# Side-chain swaps in a minibinder against ribosomal RNA large subunit methyltransferase H

The target was ribosomal RNA large subunit methyltransferase H from a Pseudomonadota bacterium.

Target sequence: MKISILSPWKQAADIREREEDYLKRLRRYASVTLEEIKGAKGEEKEAVRKEGEFLLAKFRRGSYIVALTESGKNYDSRQFSQWLEGMGINGRSDITFVIGGAAGLSRDLLEKADGRLSLSAMTFPHQMARLVLVEQIYRAFTLIKGEPYHK

Starting binder sequence: SREARVLTEDQFVDTMARLLVEQGEDADKKRRFLRAVFALWKASGGKMTVGNMKSVAPVFLTEPNRRKL

Computed backbone of the complex, before any changes:
């Protein structure tokens, strides 16, 4: 299984280090990568639109695109692990998660995404959403494999 | 309410670092990470409340240690 996580912003170094620790643990389960692409400057509405164009240009052909948004499907950890396992069983072995900045994702990107995910009912700073996603992916694989982590 | 209670940086870091001890991580590395997390809320104009701490706890803590919050 191949998983990419795209964000048009740069993570804080001490948080990126924690994300990398999870990526190390993930190597035995899947190929998981974080990609920080070019953000856009200027007025918020135009910046969000341009970021959407940059993100759309980065999608691999045939990847299942999941947008992180507050209006997305809210899963608990077991539901998320079942969803991820189901994706693999159904031949969706290439997944791309997209996490916008503080202003969110463009309408064009949201309309073209194959799914929408919400990580919590609570609003996080957007830099936390990536760390939470990486941890939830790791937790999901431990549940799928029956390994001790989630409990 | 208890969940609306605002934590200082030191209160957040000391509480979470104590509960993260079971991760086997270097103490200085844990504290730098936790300070970076707190700084995200400060930079966003938000407050680190007990409720906010509990909502990020799944990233950091096992279930038994989360219950100690």
């Amino acid at each position: 299984m191949k998983i990419s996580i795209l964000s048009p912003w740069k993570q804080a170094a001490d948080i990126r280090e924690r994300e990398e620790d999870y990526l190390k643990r993930l190597r035995r389960y899947a190929s998981v990568t974080l990609e920080e692409i070019k953000g856009a400057k200027g007025e918020e509405k135009e910046a969000v639109r341009k970021e959407g164009e940059f993100l759309l240009a980065k999608f691999r052909r045939g990847s299942y695109i999941v947008a992180l948004t507050e209006s997305g499907k809210n899963y608990d950890s077991r539901q998320f692990s079942q969803w991820l396992e189901g994706m693999g069983i159904n031949g969706r072995s290439d997944i791309t998660f997209v996490i916008g900045g503080a202003a969110g994702l463009s309408r064009d990107l949201l309309e073209k995404a194959d799914g929408r995910l919400s990580l919590s009912a609570m609003t996080f700073p957007h830099q936390m959403a990536r760390l939470v996603l990486v941890e939830q992916i790791y937790r999901a694989f431990t549940l799928i494999k029956g390994e001790p982590y989630h409990k | 309410s208890r969940e609306a209670r605002v934590l200082t940086e030191d209160q957040f870091v000391d509480t979470m670092a104590r509960l993260l001890v079971e991760q086997g991580e270097d103490a200085d590395k844990k504290r730098r990470f936790l300070r970076a997390v707190f700084a995200l809320w400060k930079a966003s104009g938000g407050k680190m409340t007990v409720g906010n701490m509990k909502s990020v706890a799944p990233v950091f803590l096992t279930e038994p240690n989360r219950r100690k919050l």

All structures and binding changes described here were computed predictions, not experimental observations.

## Glutamine 23 to tryptophan, leucine 40 to asparagine, leucine 61 to tyrosine

The prediction for these swaps was far worse binding than at the start. In binder helix 2, Leu40 had nestled against target Ile15, Pro125, Gln127 and Met128. Asn40 hydrogen-bonded to Gln127 but left Pro125 and Met128, probably a poor trade on a largely nonpolar patch. Binder Trp23 reached target Arg18, which lost its salt bridge to binder Glu25, while Tyr61 made no lasting contact. The starting design was kept.

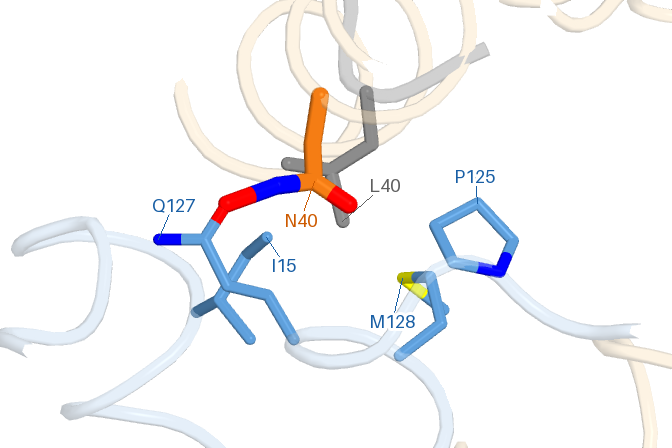
Leucine 40 to asparagine, with the old side chain gray, the new one orange, and target Ile15, Pro125, Gln127 and Met128 blue. These views use one predicted model apiece and draw its polar contacts as dashes; the text counts only contacts that most of the models share.

## Leucine 40 to asparagine, serine 55 to valine, valine 56 to glutamate

For this variant, predicted affinity fell far below that of the starting design. No reliable binding arrangement emerged. Binder Leu40 and Val56 had both covered target Met128, so placing an amide and a charge beside that greasy side chain may have been costly.

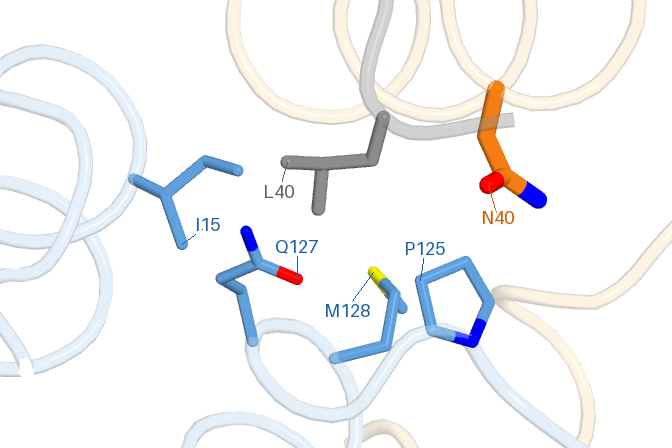
Leucine 40 to asparagine, overlaid on the earlier pose beside target Ile15, Pro125, Gln127 and Met128.

## Glutamate 25 to serine, alanine 36 to isoleucine, asparagine 52 to aspartate

The computed verdict on these swaps was strongly detrimental, and the binder could not be placed with confidence. Serine could not reproduce the salt bridge from binder Glu25 to target Arg18, and isoleucine may have crowded the spot where binder Ala36 met target Ile15. Binder Asn52 had only grazed target Met122.

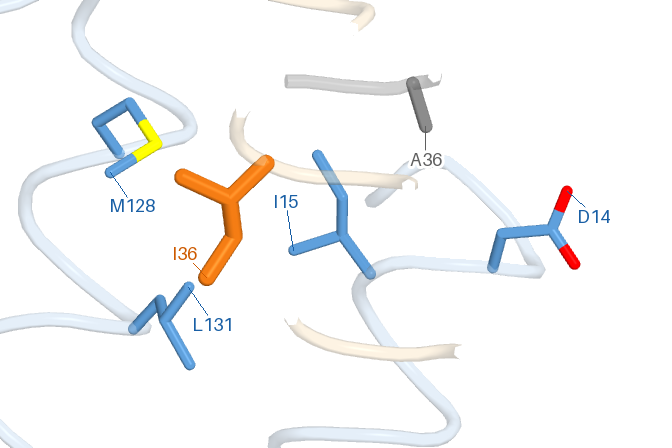
Alanine 36 to isoleucine, overlaid on the earlier pose beside target Asp14, Ile15, Met128 and Leu131.

## Phenylalanine 33 to tyrosine, serine 55 to valine

With Tyr33 and Val55 present, the binder's hold was predicted to loosen greatly. Phe33, in helix 2, had rested against target Ile15, Arg18 and Leu131. Tyrosine instead lay against Asp14, Glu17 and Arg18, perhaps because its hydroxyl favored polar surroundings. Binder Val55 added contact with target Phe124, but the variant was dropped.

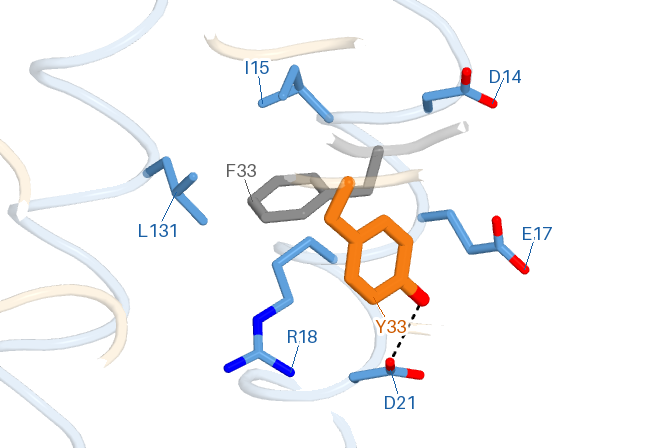
Phenylalanine 33 to tyrosine, with target Asp14, Ile15, Glu17, Arg18 and Leu131.

## Glutamine 23 to methionine, valine 37 to glutamate, asparagine 52 to alanine

The modelled interface after these swaps was plausibly far less stable, and its geometry was uncertain. Binder Gln23 and Asn52 had made little or no contact, whereas Val37 had sat against target Ile15 and Met128. Burying a carboxylate there seemed the likeliest liability.

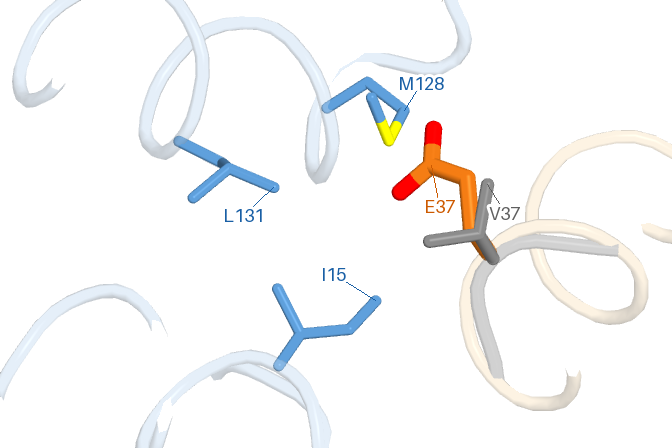
Valine 37 to glutamate, overlaid on the earlier pose beside target Ile15, Met128 and Leu131.

## Valine 59 to isoleucine, arginine 66 to tyrosine

The prediction for Ile59 with Tyr66 was essentially no difference. In binder helix 3, Ile59 kept valine's contacts with target Leu131, Val132 and Glu135 and added Phe124, but lost a backbone hydrogen bond to Tyr22. Binder Tyr66 removed a positive charge near target Arg139, while binder Val56 parted from target Met128. Gains and losses may have cancelled, and the starting design remained the best so far.

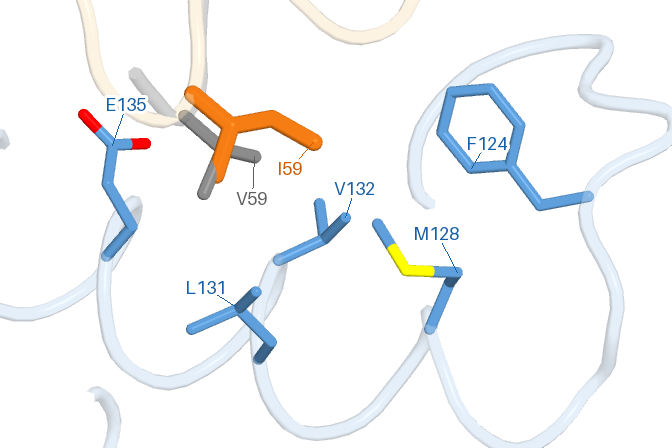
Valine 59 to isoleucine, with target Phe124, Leu131, Val132 and Glu135.

## Proline 58 to alanine, valine 59 to phenylalanine

For the variant with Ala58 and Phe59, predicted affinity rose. Phe59 lay against target Phe124, Val132 and Gln136, and its backbone hydrogen-bonded to Arg139, as that of binder Pro58 had done. Ala58 made no lasting contact, and binder Glu22 gained a salt bridge to target Arg18. The aromatic ring may have filled its patch better than valine, although neither swap was tested alone. Both were carried forward.

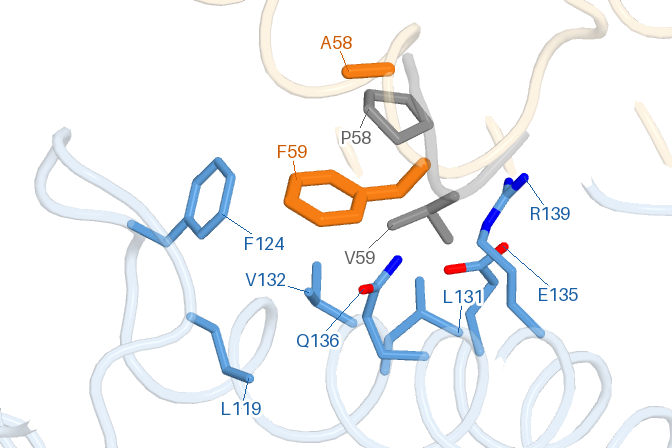
Valine 59 to phenylalanine and proline 58 to alanine, with target Phe124, Val132, Gln136 and Arg139.

## Leucine 20 to methionine, valine 37 to isoleucine

The computed verdict on Met20 with Ile37 was beneficial. In the best design so far, binder Val37 had touched only target Met128. Isoleucine, a carbon larger, also reached Ile15, suggesting a snugger nonpolar fit. In binder helix 1, Met20 merely brushed target Arg18, as leucine had. Both swaps were kept.

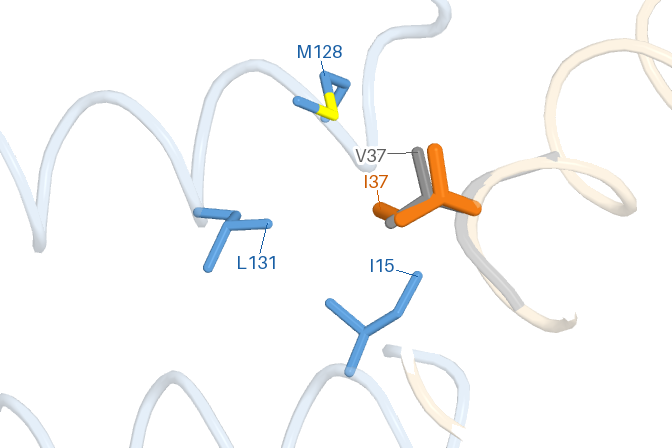
Valine 37 to isoleucine, with target Ile15, Met128 and Leu131.

## Phenylalanine 59 to histidine, glutamate 63 to aspartate

With His59 and Asp63 present, the binder's hold was expected to loosen sharply. The binder shifted, and position 59 left target Phe124, Val132 and Gln136 for Pro125 and Gln127. Binder Glu63, in helix 4, had skimmed target Lys151, whereas Asp63 hydrogen-bonded to target His126. The new polar contacts apparently could not replace phenylalanine's packing, and neither swap was kept.

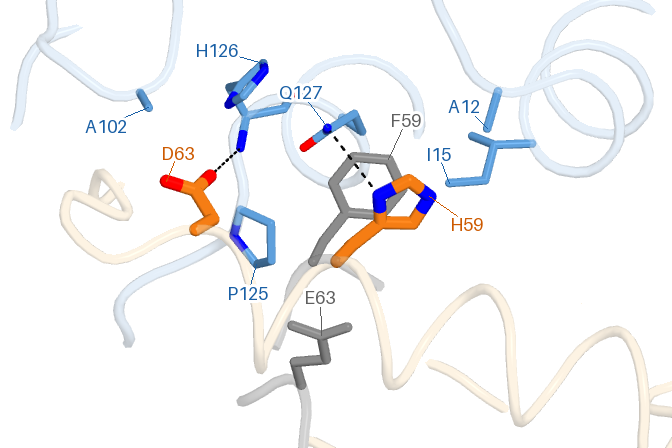
Phenylalanine 59 to histidine and glutamate 63 to aspartate, with the old binder overlaid on the new pose beside target Ala102, Pro125, His126 and Gln127.

## Methionine 20 to leucine, serine 55 to tyrosine

The modelled interface with Leu20 and Tyr55 was plausibly less stable than in the best design so far. Binder Ser55, in helix 3, had touched target Met122 and Phe124. Tyrosine kept only Met122, perhaps being too bulky to settle there. Restoring binder Leu20 also removed a glancing contact with target Arg18, so either swap could have contributed.

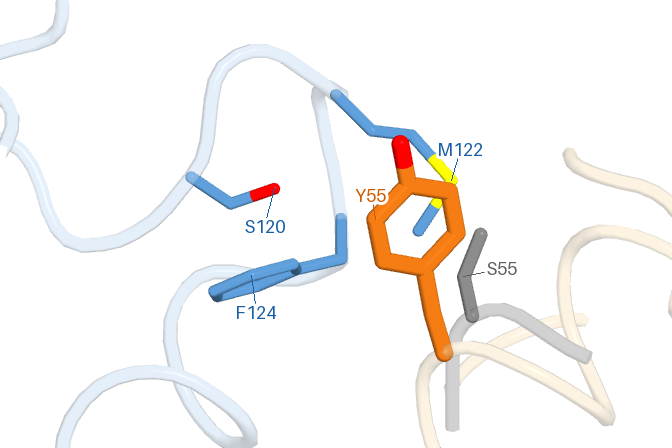
Serine 55 to tyrosine, with target Ser120, Met122 and Phe124.

## Lysine 29 to asparagine, leucine 40 to phenylalanine

The prediction for Asn29 with Phe40 was far worse binding, without a trustworthy structure. Binder Lys29, in helix 2, had lain along target Glu17 and formed a salt bridge with Asp21, which short, neutral asparagine could not do. Phenylalanine may also have fitted poorly into leucine's place.

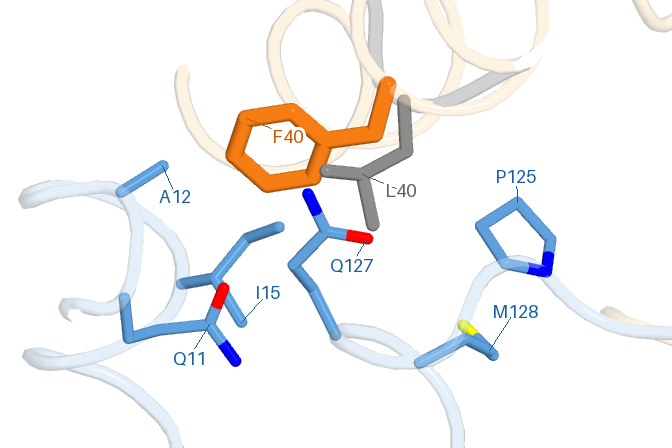
Leucine 40 to phenylalanine, overlaid on the earlier pose beside target Ile15, Pro125, Gln127 and Met128.

## Lysine 30 to serine, alanine 58 to proline, phenylalanine 60 to leucine

For this variant, predicted affinity rose above that of the best design so far. The contacts did not explain the gain. Binder Ser30, like lysine, had no stable partner, and the restored Pro58 only grazed target Arg139. Binder Leu60 gave up phenylalanine's packing against target Met128 and Leu131 for a faint touch on Arg18, and binder Ile37 lost Met128. All three swaps were carried forward.

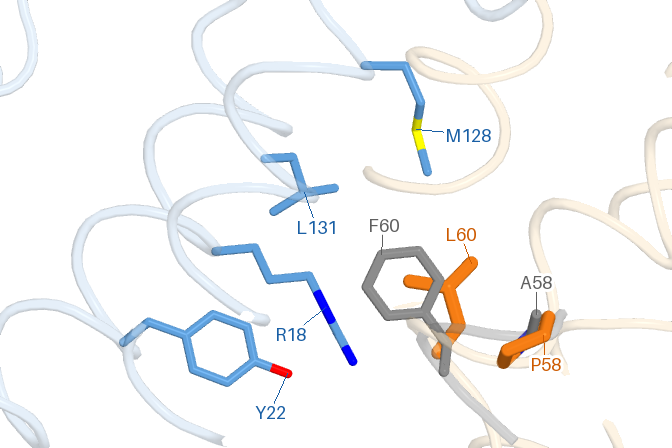
Phenylalanine 60 to leucine and alanine 58 to proline, with target Arg18, Tyr22, Met128 and Leu131.

## Isoleucine 37 to methionine, leucine 40 to phenylalanine

The computed verdict on Met37 with Phe40 was detrimental. Binder position 37 exchanged target Ile15 for Met128, while position 40 lost Met128 and reached target Ala12. The salt bridge from binder Lys29 to target Asp21 also disappeared. The longer side chains may have disturbed the seating of helix 2.

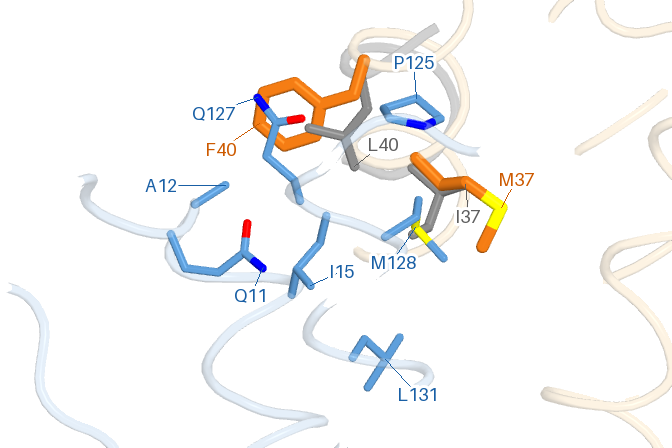
Leucine 40 to phenylalanine and isoleucine 37 to methionine, with target Ala12, Ile15, Pro125, Gln127 and Met128.

## Glutamate 25 to glutamine, phenylalanine 59 to leucine

With Gln25 and Leu59 present, the binder's hold was predicted to loosen. In the binder's loop, Gln25 offered target Arg18 a hydrogen bond in place of a salt bridge. Binder Leu59 touched target Val132 and Glu135 but missed Phe124 and Gln136. Losing the charge, the ring's reach or both could have accounted for the decline.

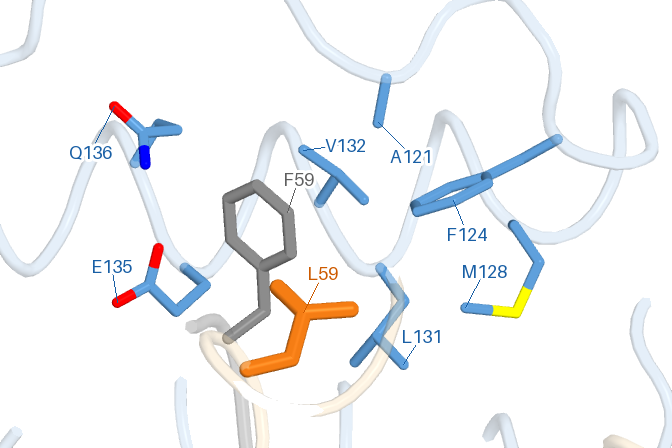
Phenylalanine 59 to leucine, with target Phe124, Val132, Glu135 and Gln136.

## Lysine 29 to valine, valine 56 to asparagine

The modelled interface with Val29 and Asn56 was plausibly far less stable. Binder Lys29 had formed salt bridges with target Glu17 and Asp21, whereas valine scarcely reached Glu17. Binder Asn56 stayed against target Met128, where a polar amide was probably a poorer partner than valine.

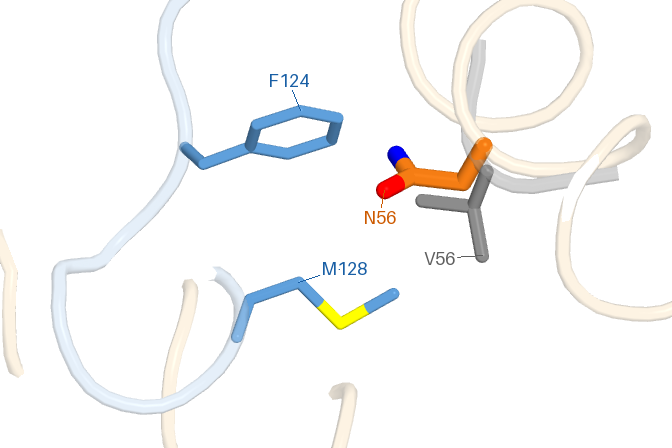
Valine 56 to asparagine, with target Phe124 and Met128.

## Alanine 36 to methionine, leucine 60 to isoleucine

The prediction for Met36 with Ile60 was far worse binding. The binder docked differently, with position 36 against target Phe124 instead of Ile15, and binder Ile60 found no lasting partner. As with isoleucine earlier, a side chain larger than alanine may not have fitted at position 36.

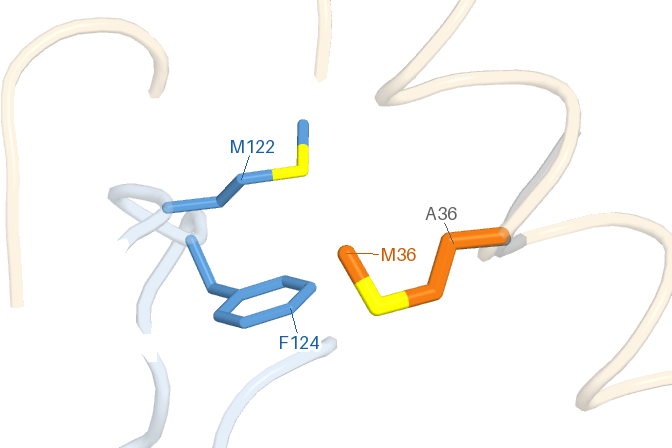
Alanine 36 to methionine, with the old binder overlaid on the new pose beside target Met122 and Phe124.

## The final design and what the predictions favored

The best design overall carried leucine 20 to methionine, lysine 30 to serine, valine 37 to isoleucine, valine 59 to phenylalanine and phenylalanine 60 to leucine. It was predicted to bind far better than the starting design, with a confidently modelled interface.

Final binder sequence: SREARVLTEDQFVDTMARLMVEQGEDADKSRRFLRAIFALWKASGGKMTVGNMKSVAPFLLTEPNRRKL

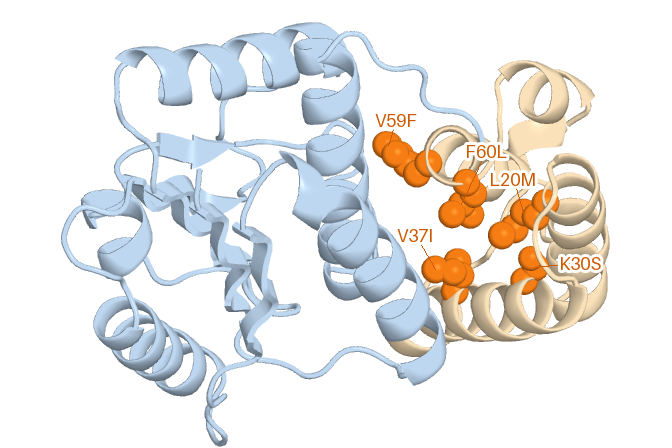
The whole final complex, with the target pale blue, the binder pale orange and side chains that differ from the start as orange spheres.

The predictions favored a nonpolar binder face over target Ile15, Phe124, Pro125, Met128, Leu131 and Val132. Binder helix 2 supplied aromatic Phe33 and Trp41, small Ala36, and aliphatic Ile37 and Leu40, although Trp41 was never varied. Helix 3 added compact Ser55 and Val56, together with Phe59, whose ring spanned target Phe124, Val132 and Gln136. Complementary charges bordered this face: binder Glu25 paired with target Arg18, and binder Lys29 and Arg32 with the target's acidic Asp14, Glu17 and Asp21.

The predictions disfavored variants with more polar side chains at binder positions 33, 37, 40, 56 or 59, extra bulk at 36, 40 or 55, or no charge at 25 or 29. Because the swaps always came in groups, each of these preferences remained an inference. Together they favored closely fitted hydrophobic side chains at the center and intact salt bridges at the rim.